# Side-chain swaps in a minibinder against a peptidase S9 protein

The target is a peptidase S9 prolyl oligopeptidase catalytic domain-containing protein.

Target sequence: MNARIPVVLAVVLTSALPLGARAAEPKPFPGPATKWQGFPKHDFKVGELEATVVVPEKALPGRPWVWRGEFFGAFADADVALVKAGWHLAYLKVPDLFGAPKAVKKWEAFYDAMVKDYGMHPKPGLIGLSRGGLYCMNWAAAHPDRTLAVYLDNAVCDFKSWPGGALKKLGASKSGSEAEWKKMLAAYEFKNDEEAIAYKLNPVDNLAPVAKAKLPLLLVYGDKDLAVPHVENSELLYNRYKALGGPGEQIVKPGQDHHPHGLKDVTPVVKFFTAALESKK

Starting binder: SEKEFQELYKYVMKEVGKMKTIKEIQKFLEKLVQKYAKESKALGNDDPIFLLNKVIDEVVEELMKNAKSLKEKQELNLLFFKLQSAIEKVVSIN

The two are predicted to dock like this:
Amino acid sequence: MNARIPVVLAVVLTSALPLGARAAEPKPFPGPATKWQGFPKHDFKVGELEATVVVPEKALPGRPWVWRGEFFGAFADADVALVKAGWHLAYLKVPDLFGAPKAVKKWEAFYDAMVKDYGMHPKPGLIGLSRGGLYCMNWAAAHPDRTLAVYLDNAVCDFKSWPGGALKKLGASKSGSEAEWKKMLAAYEFKNDEEAIAYKLNPVDNLAPVAKAKLPLLLVYGDKDLAVPHVENSELLYNRYKALGGPGEQIVKPGQDHHPHGLKDVTPVVKFFTAALESKK
Amino acid sequence: SEKEFQELYKYVMKEVGKMKTIKEIQKFLEKLVQKYAKESKALGNDDPIFLLNKVIDEVVEELMKNAKSLKEKQELNLLFFKLQSAIEKVVSIN
Repeated sequence: MNARIPVVLAVVLTSALPLGARAAEPKPFPGPATKWQGFPKHDFKVGELEATVVVPEKALPGRPWVWRGEFFGAFADADVALVKAGWHLAYLKVPDLFGAPKAVKKWEAFYDAMVKDYGMHPKPGLIGLSRGGLYCMNWAAAHPDRTLAVYLDNAVCDFKSWPGGALKKLGASKSGSEAEWKKMLAAYEFKNDEEAIAYKLNPVDNLAPVAKAKLPLLLVYGDKDLAVPHVENSELLYNRYKALGGPGEQIVKPGQDHHPHGLKDVTPVVKFFTAALESKK
Repeated sequence: SEKEFQELYKYVMKEVGKMKTIKEIQKFLEKLVQKYAKESKALGNDDPIFLLNKVIDEVVEELMKNAKSLKEKQELNLLFFKLQSAIEKVVSIN
């Protein structure tokens, strides 16, 4: 993979500055590494935020990375395959924030550290399972210039669908709970249900900046998902993205419920991110 | 390894099969999460908790296939969310 450097061209141009100028050496990740599927794993803090980075044996040119939006280690065959292929894998432990503005702000602090201190590629790929999709899509909409591509699996694309759903008479999902709904209200600082219902910036409503930037979007989903119904989430997101001219792909898993997440053969996910990296020539 | 996965899967399914409520299943699996997280931390190697996570995913999928009602399927979906929350709590650096 060392011959493919479309994004590395930007890094290489930085390295080709006049005599006496050099790219800053990235800091090593802090602390002793543990092992994660045979790779070094660093757990460290960025300010008060807990972060995890898994380091590949040989990083691809430009030090590309993928960023998991929740549930680190769950259904992680694609994550492992990407690390084997030379991607760094990152996670920021900010659970139960539902991709709210405060979560995006915490992601901004982590992004700055990854790029400025640790020398990572300026455009991470994003991986969002279930409610992790809210983090990924809301980041992409807020920072399309800091996003390589987005892979979503049975993702929540509208909190009115889940955790709202049948509980709040907002959709078909019966897997929402009052506890999760209240956590979402708190994360977004909504004063009441009416403010949440009126909110216009869920992923399904906020694709314009993503489509303008032509961000690749891969949606994998089951068409019998009782927890996060595809017609209210992934399929709706795909159809709206396609209607805006966005480069969307979908892989429908016939008859599948919310679980399992992901594909048994993860090759399409690795190819998706690889193609996104190459297209940034 | 596949062998380790099958052995753990068979054990977990056997124990879960003795239980009458999803609450009992939840408490059992949460105890396993604590045990395997402790082992992973002691080894400096996340493979044990990673293996347990894969077993839990397959156990929940199998329980959902055998669910007798829509209500039971929905309770099993909630179980997954609760177990993923438990796993996230134990991988803290605090």

All structures here are computed, so every effect on binding is a prediction rather than a measurement.

## Design 1: K54I and E88A

According to the model, K54I with E88A likely diminishes binding relative to the starting binder, our baseline. On helix 3, I54 gives up a salt bridge to target D77. On helix 4, A88 loses hydrogen bonds to target Y91 and K93 and meets target E235 in a different pose. Either polar loss could contribute, and neither swap is kept.

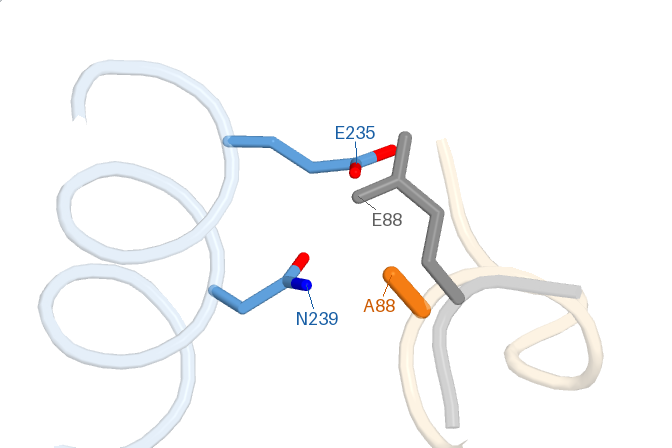
E88A near target E235 and N239, with the old binder overlaid on the new pose (old side chain gray, new orange, target blue). The close-ups each come from a single predicted structure, whose polar contacts are dashed; the discussion ignores those that don't recur across predictions.

## Design 2: F50I and N77H

For F50I with N77H, the predicted verdict is a large loss. The binder's F50 ring lies against target W36, Q37, A76 and V80, whereas the smaller isoleucine reaches only W36 and Q37. Binder H77 adds hydrogen bonds to target S175 and D257, apparently without compensating. The baseline stands.

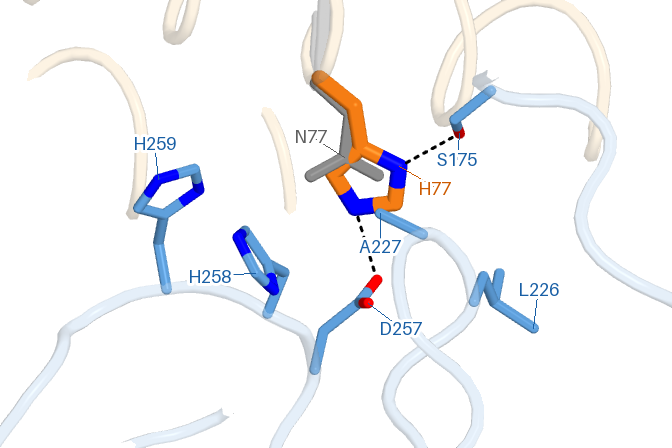
N77H among target S175, L226, A227 and D257.

## Design 3: Q74R and E88Y

Q74R with E88Y sharply weakens predicted affinity. In the baseline, Q74 rests against target K174, and E88 bonds to target Y91 and K93. Both replacements are bulkier and alter charge, but the model cannot place this binder reliably, so contacts offer no explanation. Both are dropped.

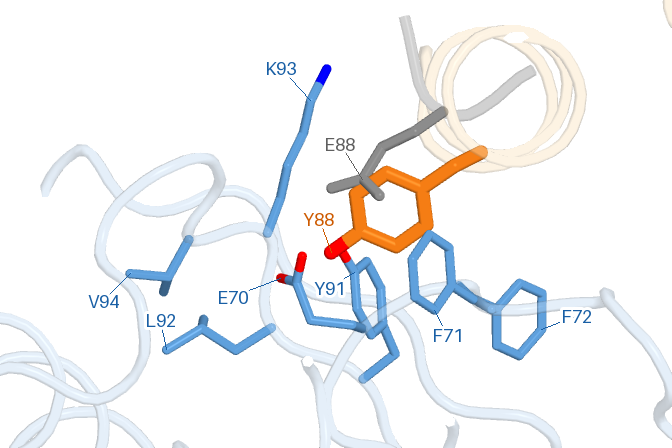
E88Y with target F71, F72, Y91 and K93.

## Design 4: L70K and K73E

The model suggests that L70K with K73E greatly diminishes binding. On helix 4, K70 loses leucine's hydrophobic contact with target L226, while E73 brings a negative charge close to target D257. Lost packing and repulsion plausibly combine, and the baseline stays.

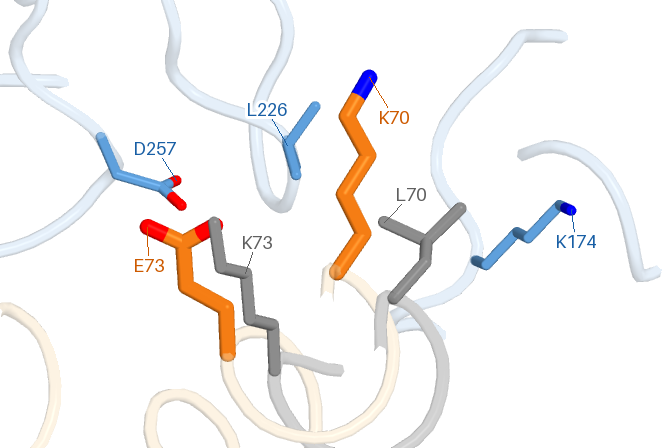
L70K and K73E near target K174, L226 and D257.

## Design 5: E61S and E88Q

The computed verdict on E61S with E88Q is roughly neutral. Binder S61 only grazes target P260, where glutamate packs. Q88 keeps the backbone hydrogen bond to target K93 and trades target Y91 for the backbone of F72, suggesting that a similarly sized amide can serve here. Neither swap is adopted.

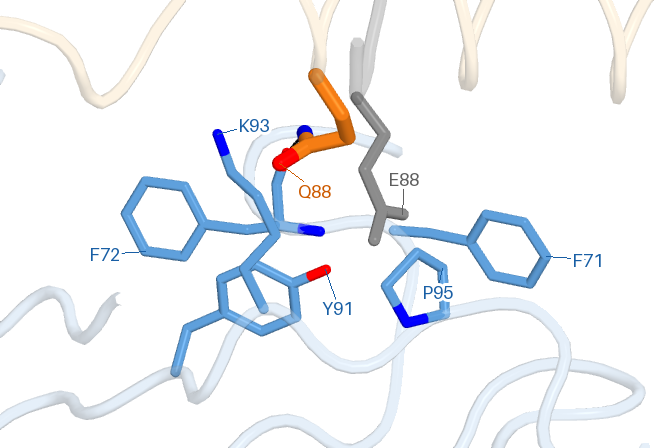
E88Q beside target F72, Y91 and K93.

## Design 6: G44Q and L70W

G44Q with L70W leaves predicted affinity about as it is. Binder loop position 44 bonds to target K35 through the backbone, so glutamine preserves that link while also touching target T34. W70 leans on target K174 instead of L226. These exchanges bring no clear benefit, and the baseline remains.

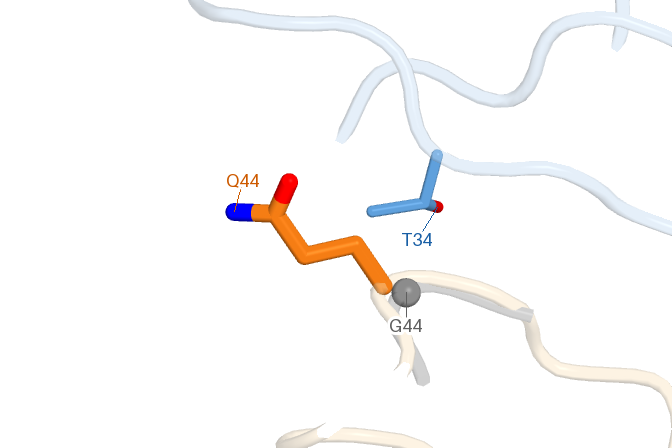
G44Q next to target T34.

## Design 7: N45Q and D57W

From what the model says, N45Q with D57W likely diminishes binding severely. Binder Q45 loosens contact with target K35, and position 57 moves from target F75 to P260. The pose shifts, perhaps to accommodate tryptophan, and binder D46 loses its salt bridge to target K41. Both swaps are discarded.

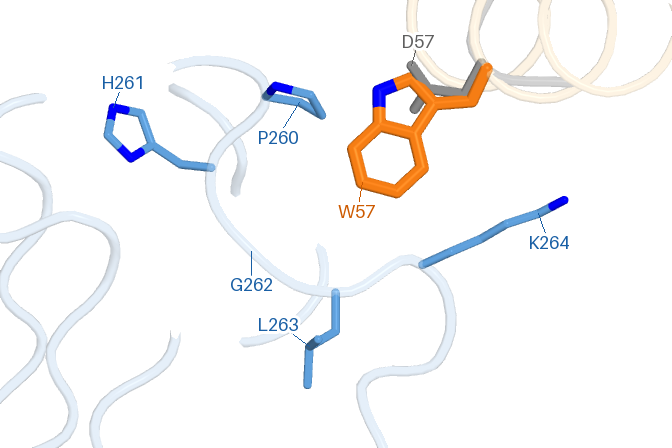
D57W near target P260, H261 and L263, with the old binder overlaid on the new pose.

## Design 8: Q34Y and V91T

Q34Y with V91T yields a predicted gain. Binder position 34, on helix 2, has no lasting target contact with either side chain, and position 91 only brushes target K93 before and after. Elsewhere, binder V60 gains contact with target H259, and binder L70 and Q74 with target K174. The swapped residues' own contacts do not explain the gain. This design becomes the baseline.

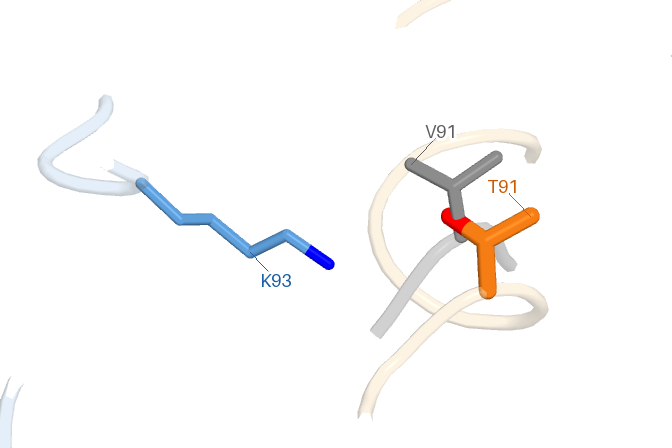
V91T beside target K93.

## Design 9: N53Q and E88Q

N53Q with E88Q weakens predicted affinity. Binder Q88 retains glutamate's contacts with target Y91 and K93, but the longer Q53 moves its hydrogen bond from the backbone of target G73 to that of F72. Asparagine's reach may suit this loop better, although the swap is not tested alone. The baseline holds.

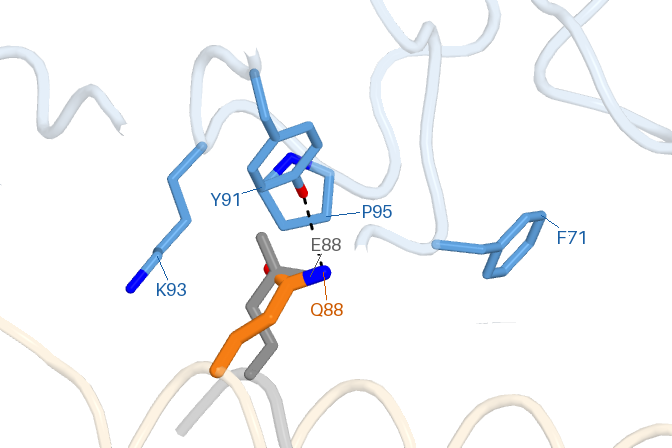
E88Q among target F71, Y91, K93 and P95.

## Design 10: K73N and F80L

The model indicates that K73N with F80L diminishes binding. Neutral N73 cannot keep lysine's salt bridge to target D257. Binder F80 spans target F71, A74, F75 and H259, a largely aromatic patch where leucine reaches only H259. Either loss may matter, and neither swap is kept.

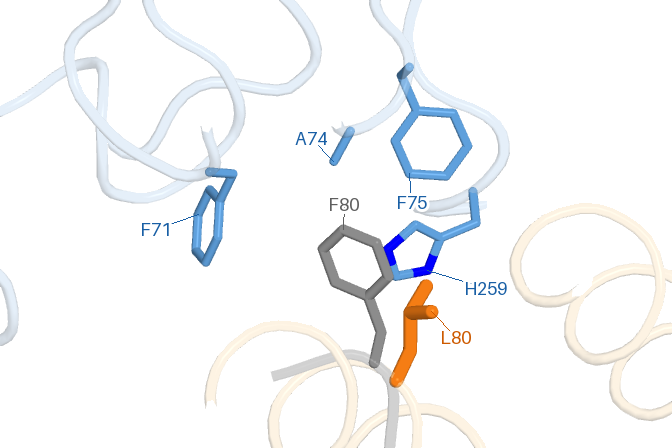
F80L with target F71, A74, F75 and H259.

## Design 11: V60Q and F80I

For V60Q with F80I, the computed verdict is a large loss. Binder Q60 still touches target H259, but puts a polar group where valine offers hydrocarbon. I80, like leucine, retains only target H259, again suggesting that this patch prefers a broad ring. The baseline is unchanged.

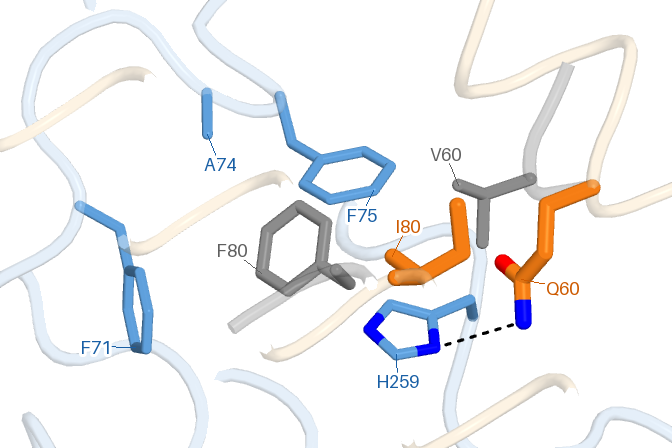
V60Q and F80I near target F71, A74, F75 and H259.

## Design 12: F81M and I93E

F81M with I93E improves predicted affinity. On helix 4, M81 keeps phenylalanine's contacts with target F71 and W162 and also reaches R131. In the binder's terminal loop, E93 abandons isoleucine's contacts with target D43, F44 and E50. Flexible methionine may fit well enough to outweigh that loss. Both swaps enter the baseline.

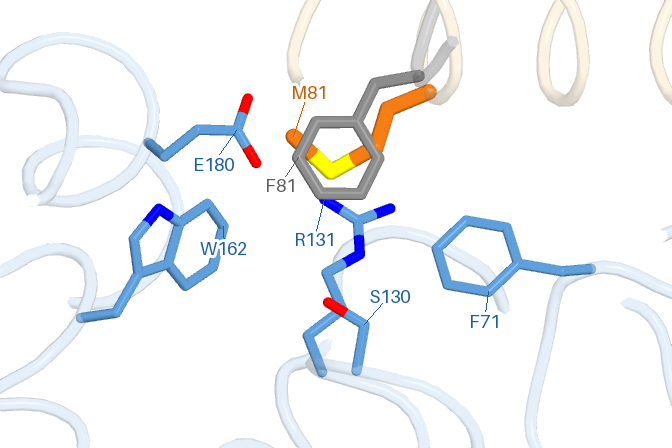
F81M among target F71, R131 and W162.

## Design 13: M81K and S92W

By the model's account, M81K with S92W greatly diminishes binding. Binder K81 forms salt bridges with target D96 and E180, but leaves the F71 and W162 rings and lies near positive R131 and K183. W92 exchanges serine's hydrogen bonds to target E50 and K93 for broader packing. Repulsion and lost contacts may outweigh the additions, so the baseline stays.

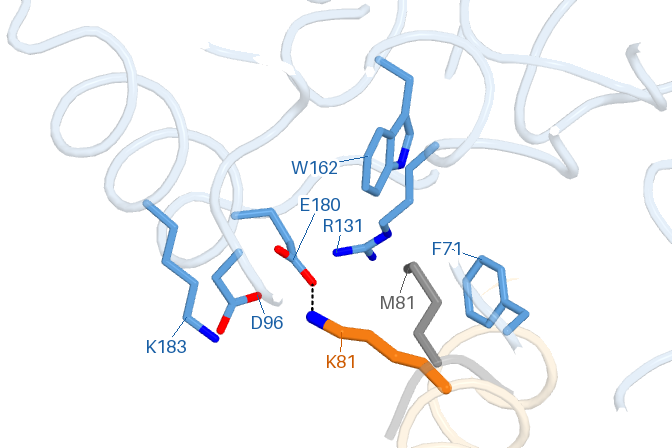
M81K with target D96, R131, E180 and K183.

## Design 14: G44L and N53L

G44L with N53L comes out as a large predicted loss. Binder L44 behaves like the earlier glutamine, touching target T34 and keeping the K35 backbone bond. Suspicion therefore falls on binder L53, which touches target A74 but lacks the amide that bonds to G73. Both swaps are dropped.

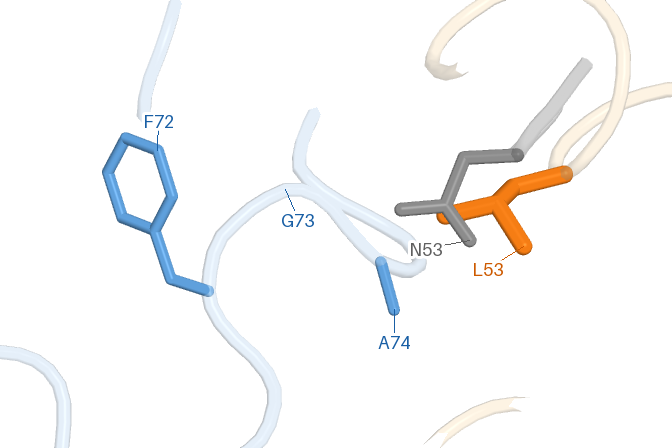
N53L beside target F72, G73 and A74.

## Design 15: D46I and F80M

D46I with F80M strongly weakens predicted affinity. At the start of helix 3, I46 keeps contact with target K35 and W36 but forfeits the K41 salt bridge. Binder M80 holds target F75 and H259 while losing F71 and A74. The pose shifts, and either swap could be responsible. The baseline stands.

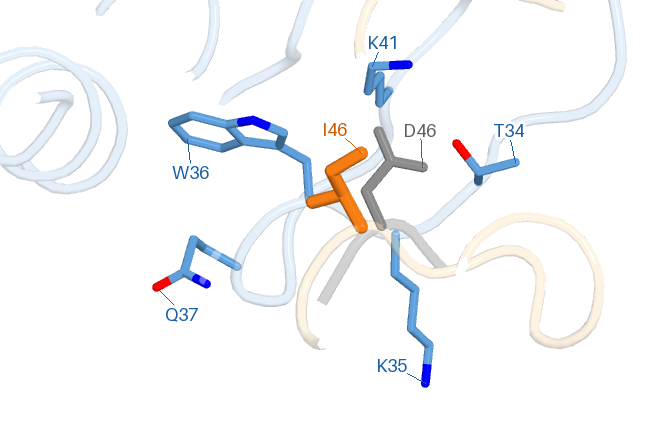
D46I near target K35, W36 and K41.

## Design 16: E61S and E93I

According to the model, E61S with E93I likely enhances binding. Binder S61 maintains contact with target H259 and P260. Unlike the disengaged glutamate, I93 lies against target D43, F44, K45 and E50, and its backbone bonds to E50. Restored packing is the likelier cause, though the pairing prevents firm credit. Both swaps are kept.

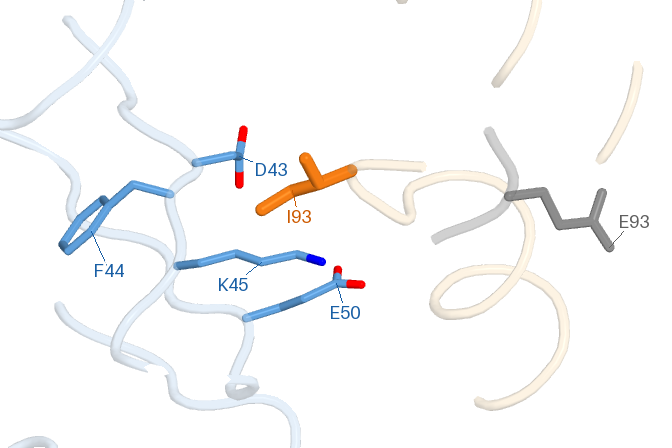
E93I with target D43, F44, K45 and E50, with the old binder overlaid on the new pose.

## What this target wants

Design 16 is the best overall, with far better predicted binding than the start and a confidently modelled interface. Its net swaps are Q34Y, E61S, F81M and V91T.

Final binder: SEKEFQELYKYVMKEVGKMKTIKEIQKFLEKLVYKYAKESKALGNDDPIFLLNKVIDEVVSELMKNAKSLKEKQELNLLFMKLQSAIEKVTSIN

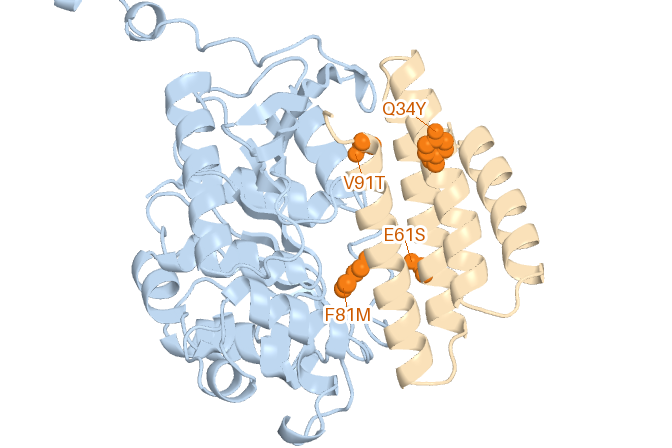
The final complex, with the target pale blue, the binder pale orange and side chains differing from the start as orange spheres.

The predictions favor an interface carried by binder helices 3 and 4 and the terminal loop, though paired swaps make each preference an inference. For packing, they favor aromatic rings at binder 50 and 80, against target W36 and F75 respectively, methionine at 81 beside target W162, and isoleucine at 93 against target F44.

Among polar binder residues, they favor D46 opposite target K41, K73 opposite target D257, N53 bonding to target G73, and glutamate or perhaps glutamine at 88 near target Y91. Binder positions 44 and 61 appear more tolerant. The predictions argue against aliphatic replacements at binder 50 and 80, tryptophan at 57, negative charge at 73, positive charge at 81, and nonpolar side chains at 46 and 53.